Target, a putative quinol monooxygenase from Actinomycetes (possibly one domain of it): MPDPSRDGRPRTDGTSPKATFVSINQMQPKDGQRDQLIALLTEFAVSIHAEPGCTHYSVHQAPDETGPLTIIQAYSSVEAFDEHAVWMRPNVPRLAALLAAPLRPPVLYESVPLSGNPKESLRPGPA

Starting design, a 79-residue minibinder: MKFELGRDNYDKILEKISEKDKEALEVIEEFIENSDFDNKSSDELYDEFLEYLKEMGMDEDRAFEVKWDFEILIQRKKQ

The site spans a helical stretch of the target from V78 to A96, loop residues P102 to P106, and strand residues F21, L108 and E110. All structures and binding outcomes here are computational estimates, and none has been measured.

Mutations are always in the binder, and each mutant is made from and compared with the baseline, the best design so far. The first baseline is the starting design, which has no reliably modelled position on the target.

## Mutant 1

What happens when D61I and W68I put two isoleucines into helix 4?

Prediction: Computed binding goes down. The helix loses an acid and a large aromatic ring, but the binder has no dependable placement before or after, so contacts cannot explain the result.

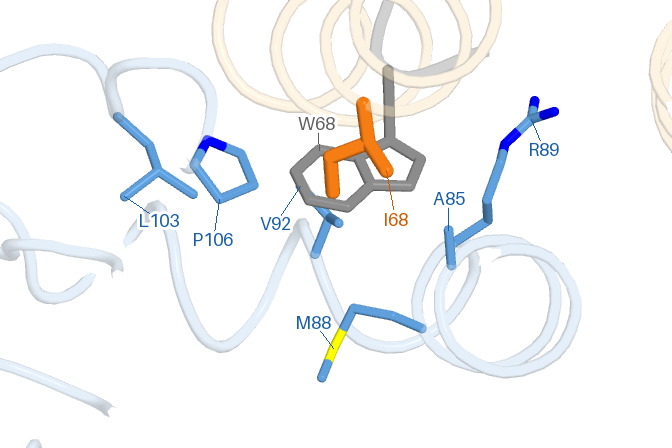
W68I near target A85, M88, R89, V92, L103 and P106, with the old side chain gray, the new one orange and target residues blue. The close-ups each come from a single predicted structure, whose polar contacts are dashed; only those that persist from model to model count as bonds in the text.

## Mutant 2

How does the binder fare with D21Q in a loop and E71V in helix 4?

Prediction: Predicted affinity falls. Two negative charges are removed, yet the binder's position stays uncertain, and neither mutation can be singled out as the cause.

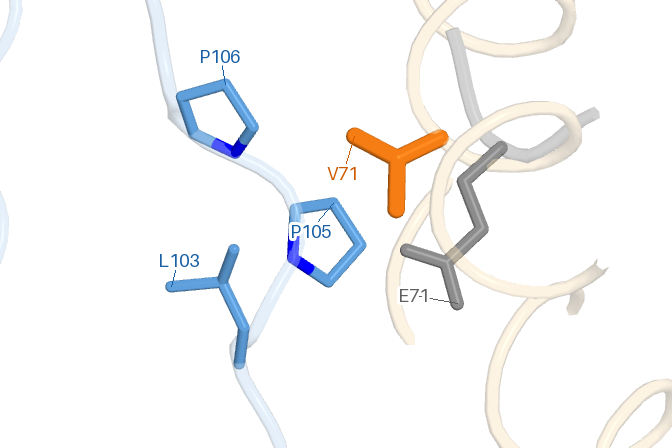
E71V with target L103, P105 and P106.

## Mutant 3

What does R62V, in helix 4, do on its own?

Prediction: It lowers computed binding. Valine generally suits a helix less well than arginine, but without a trustworthy model of the complex that is only a possible reason. The starting design remains the baseline.

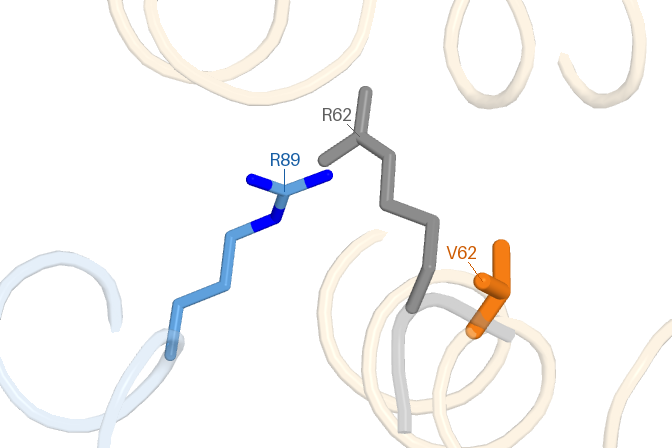
R62V with target R89.

## Mutant 4

Helix 4 also carries E65. What follows from E65M?

Prediction: Computed binding goes up. The binder now takes a defined position, with M65 lying against target R89, V92 and P93. A flexible, nonpolar methionine probably suits this patch, where valine, proline and the stem of arginine all offer hydrocarbon surface. E65M joins the baseline.

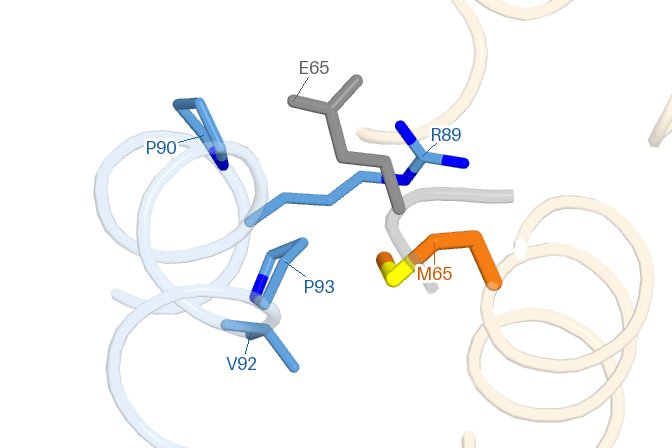
E65M with target R89, P90, V92 and P93.

## Mutant 5

What is the effect of combining K67Y and E71I in helix 4?

Prediction: Predicted affinity rises sharply. K67 holds a positive charge close to target R104, whereas Y67 hydrogen-bonds to that arginine and to the backbone of target L103. I71 gives up the salt bridge from E71 to R104, but keeps the packing against target R104 and P105 and adds L103.

The binder also shifts. Its K16, K20 and Y46 gain contact with target D82, V86 and P105, respectively, while its F64 and M65 leave target V92 and its W68 leaves R104. Relieved repulsion and a closer fit to the loop could both contribute, and this mutant cannot separate them. Both mutations are carried forward.

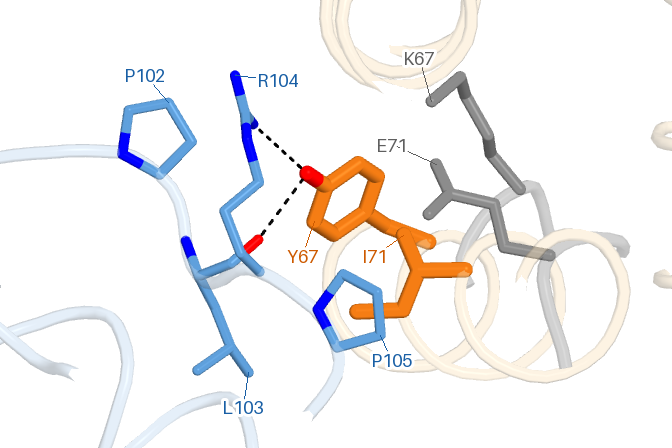
K67Y and E71I with target P102, L103, R104 and P105.

## Mutant 6

How does the binder respond to I13L in helix 1?

Prediction: Computed binding improves. Both isomers rest against target D82, and elsewhere binder F3 gains a contact with target E110. Leucine favors helices more than isoleucine does and may seat helix 1 better, though the contacts give little explanation. I13L enters the baseline.

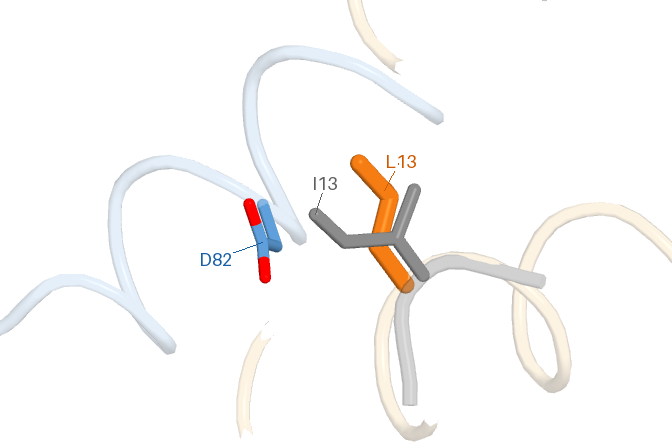
I13L with target D82.

## Mutant 7

What comes of pairing K20E in helix 1 with I72H in helix 4?

Prediction: Predicted affinity drops. Position 20 stays against target V86 with its charge reversed. I72 only grazes target A85, while H72 packs against both A85 and F81. Binder F3 gains target F21 and V78, but binder W68 loses its packing on A85. Histidine may crowd the tryptophan, or the new acid may be unwelcome near target D82 and E83. The baseline stands.

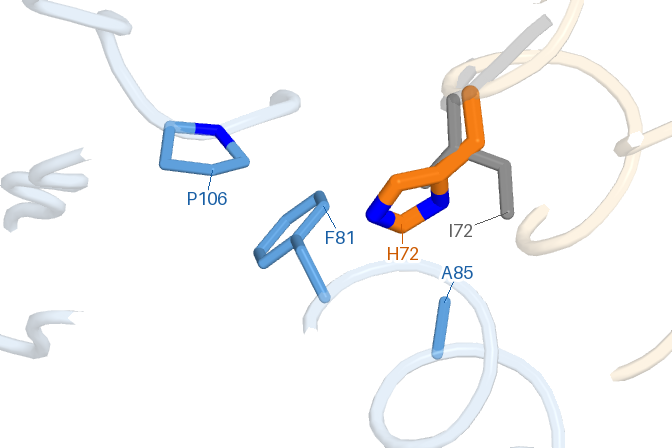
I72H with target F81, A85 and P106.

## Mutant 8

D47E lengthens an acid in helix 3 by one carbon. What is the result?

Prediction: Computed binding is essentially unchanged. Either acid forms a salt bridge with target R104, suggesting that this position tolerates some difference in reach. The baseline keeps D47.

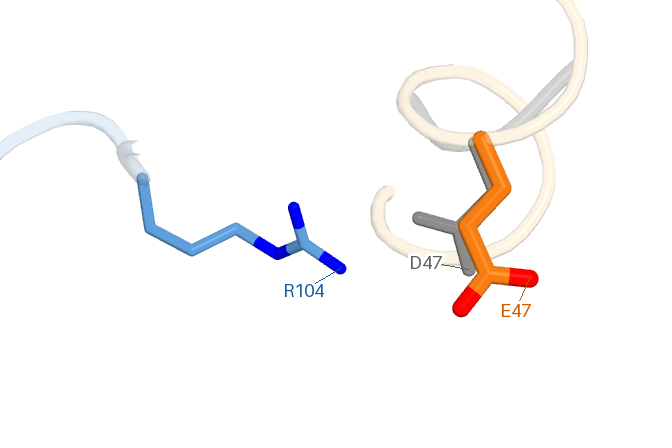
D47E with target R104.

## Mutant 9

What happens with L5F in the opening loop and Q75I in helix 4?

Prediction: The pair lowers predicted affinity. F5 still meets target F21 but trades L108 for V78, and I75 keeps target L108 but trades P105 for P106. Binder K20 and I72 gain contacts, while binder F3 and K16 come away from target E110 and D82, and the salt bridge from binder K12 to target E79 disappears. The new shapes may disturb the seating of helix 1. Neither is kept.

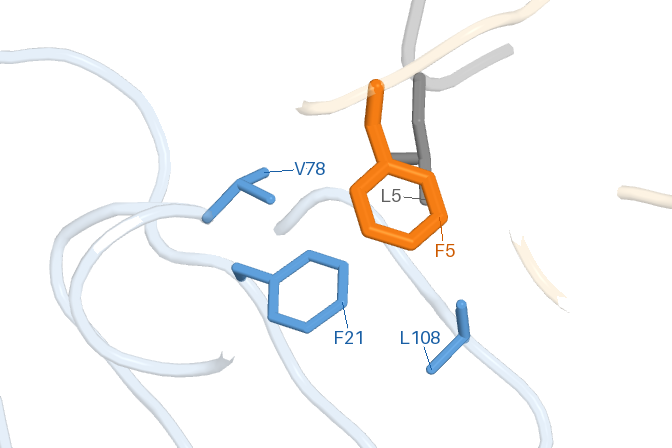
L5F with target F21, V78 and L108.

## Mutant 10

How do K20D in helix 1 and Y67F in helix 4 act together?

Prediction: Computed binding goes down steeply. Without the hydroxyl, F67 loses both hydrogen bonds and only brushes target L103 and R104. D20 exchanges packing on target V86 for a salt bridge with R89, but binder D21 loses its own bridge and packing there, and binder K16 leaves target D82. The missing hydrogen bonds are a plausible cause, although K20D may share the cost. Both mutations are dropped.

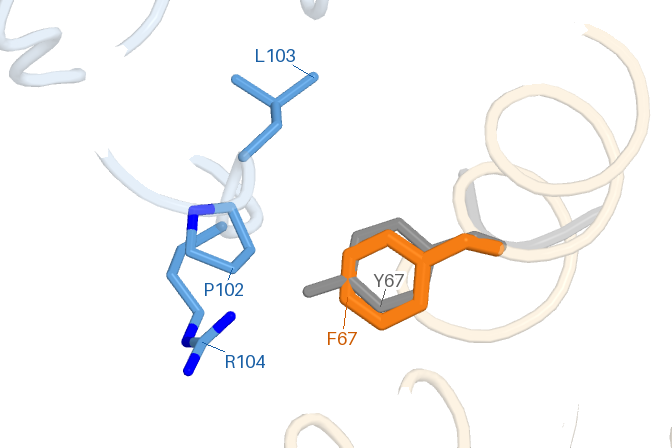
Y67F with target P102, L103 and R104.

## Mutant 11

What does K16Y do in helix 1?

Prediction: Predicted affinity falls. K16 lies against target D82 and forms a salt bridge with E83, whereas Y16 packs on V86 instead. Binder F3 and I71 also lose touch with target E110 and L103. An uncharged ring seems a poor substitute for lysine beside two acids, and K16 stays.

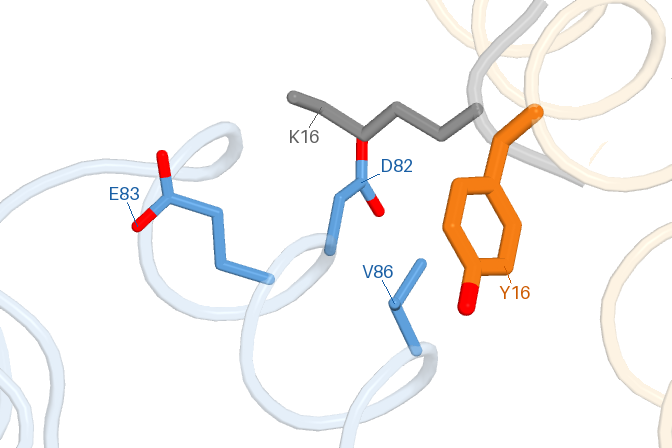
K16Y with target D82, E83 and V86.

## Mutant 12

Position 61 in helix 4 faces a target proline. What is the outcome of D61L?

Prediction: Computed binding declines. Leucine touches target P93 just as aspartate does, so it gains no new partner, and the distant salt bridge between binder K12 and target E79 is lost. The local contacts do not explain the decline. D61 is retained.

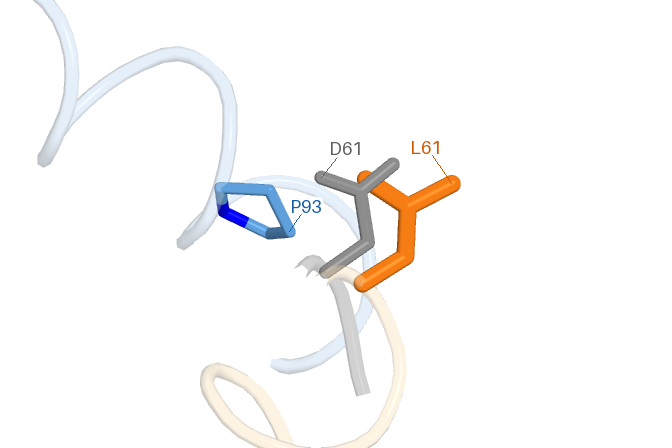
D61L with target P93.

## Mutant 13

How does Q75L, in helix 4, compare with the baseline?

Prediction: Its predicted affinity is lower. L75 keeps target L108 and reaches F81 and P106, but leaves P105. Binder K20 and I72 gain contacts, while binder K16, M65 and I71 lose target D82, P90 and L103, respectively. Q75I appears with a similar rearrangement in mutant 9, so a branched, nonpolar side chain here may improve local packing at the expense of the wider fit. Q75 stays.

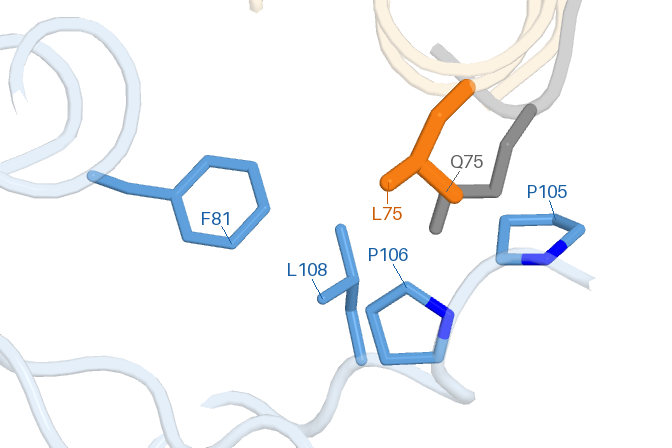
Q75L with target F81, P105, P106 and L108.

## Mutant 14

Y67Q swaps the helix 4 tyrosine for another polar residue. What follows?

Prediction: Computed binding goes down. Q67 makes neither of the tyrosine's hydrogen bonds and scarcely reaches target L103. Binder L5 and I72 gain contacts, but binder K12 and K16 lose theirs with target E79 and D82. Together with Y67F, this suggests that the position needs both the ring's reach and the hydroxyl at its tip. The baseline keeps Y67.

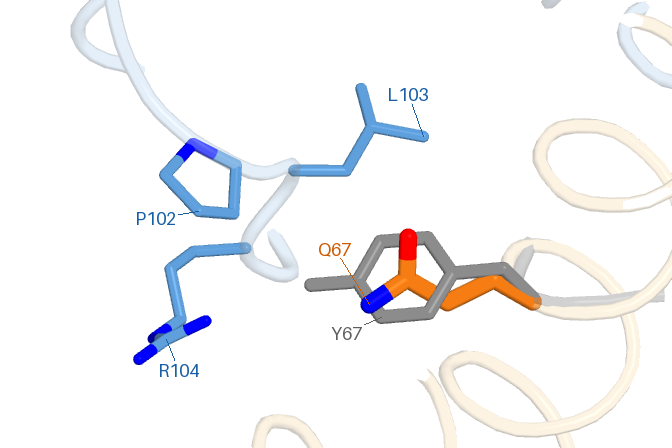
Y67Q with target P102, L103 and R104.

## Mutant 15

Binder F3, in the opening loop, rests against target E110. What does F3K do?

Prediction: Predicted affinity holds about level. Despite its opposite charge, K3 makes no lasting contact with E110 or any other target residue, and the bridge from binder K12 to target E79 is lost. Both of the original contacts appear dispensable. The baseline is unchanged.

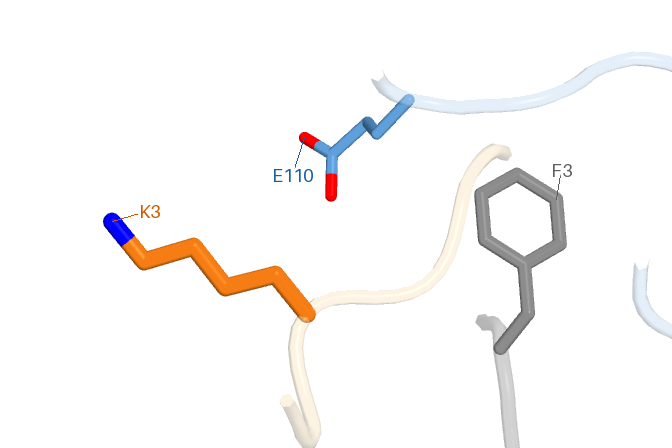
F3K with target E110, the old binder overlaid on the new pose.

## Mutant 16

What happens when K16R in helix 1 accompanies Y46D in helix 3?

Prediction: Computed binding weakens. R16 preserves the salt bridge with target E83 but packs on V86 instead of D82. Y46 covers target R104 and P105, whereas the short D46 makes only glancing contact with P105. Binder F3 gains target F21, and binder Y67 loses its hydrogen bond to R104. The ring at 46 may help hold that arginine in place, but neither mutation is tested alone, and neither is kept.

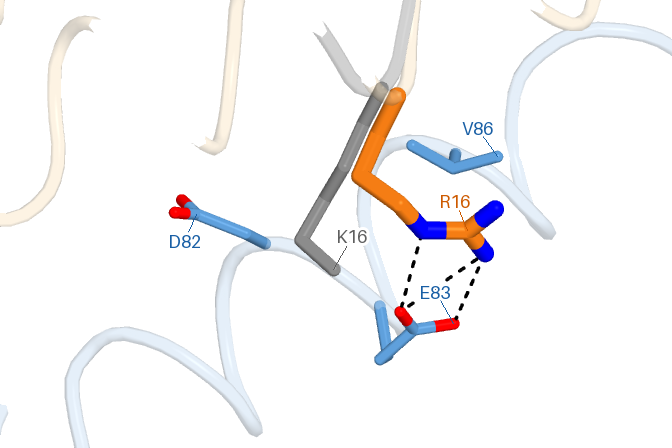
K16R with target D82, E83 and V86.

## What the target wants

The best design is mutant 6, which carries I13L, E65M, K67Y and E71I. Its interface is modelled with confidence, and its predicted affinity is far above that of the starting design.

Final sequence: MKFELGRDNYDKLLEKISEKDKEALEVIEEFIENSDFDNKSSDELYDEFLEYLKEMGMDEDRAFMVYWDFIILIQRKKQ

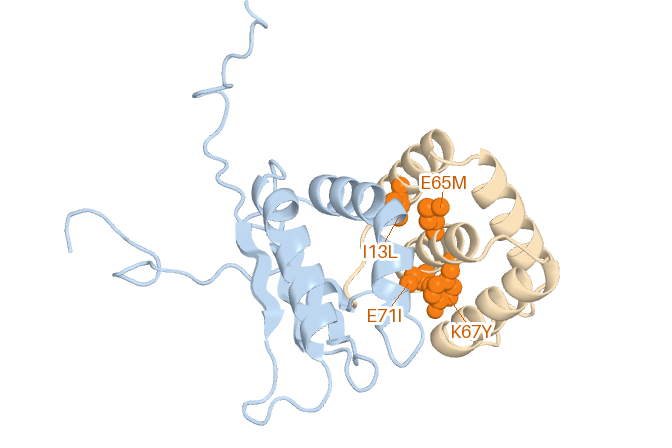
The whole final complex, target pale blue and binder pale orange, with side chains that differ from the start as orange spheres.

The predictions favor an interface centered on binder helix 4, with methionine at 65 against target R89, P90 and P93, and tyrosine at 67 hydrogen-bonding to the L103 backbone and R104. Isoleucine at 71 covers the same target loop, though its benefit is seen only alongside Y67. Binder W68 packs among target A85, M88, R89, V92 and L103 and hydrogen-bonds to the A85 backbone, but is never mutated alone.

Around this core, the models pair opposite charges. Binder D43 and D47 meet target R104, with glutamate serving about as well at 47, and binder D21 and D69 meet target R89. Binder K16 and R76 meet target E83 and D82. Leucine is preferred to isoleucine at binder position 13, while position 3 appears tolerant.

The predictions argue against removing the tyrosine at 67 and suggest keeping positive charge away from target R104. Acids at 20 and 46 also fare poorly, though only in double mutants. Extra hydrophobic surface is no general remedy: tyrosine at 16 and leucine at 61 or 75 each lower computed binding, so a new contact is best judged together with what the rest of the interface loses.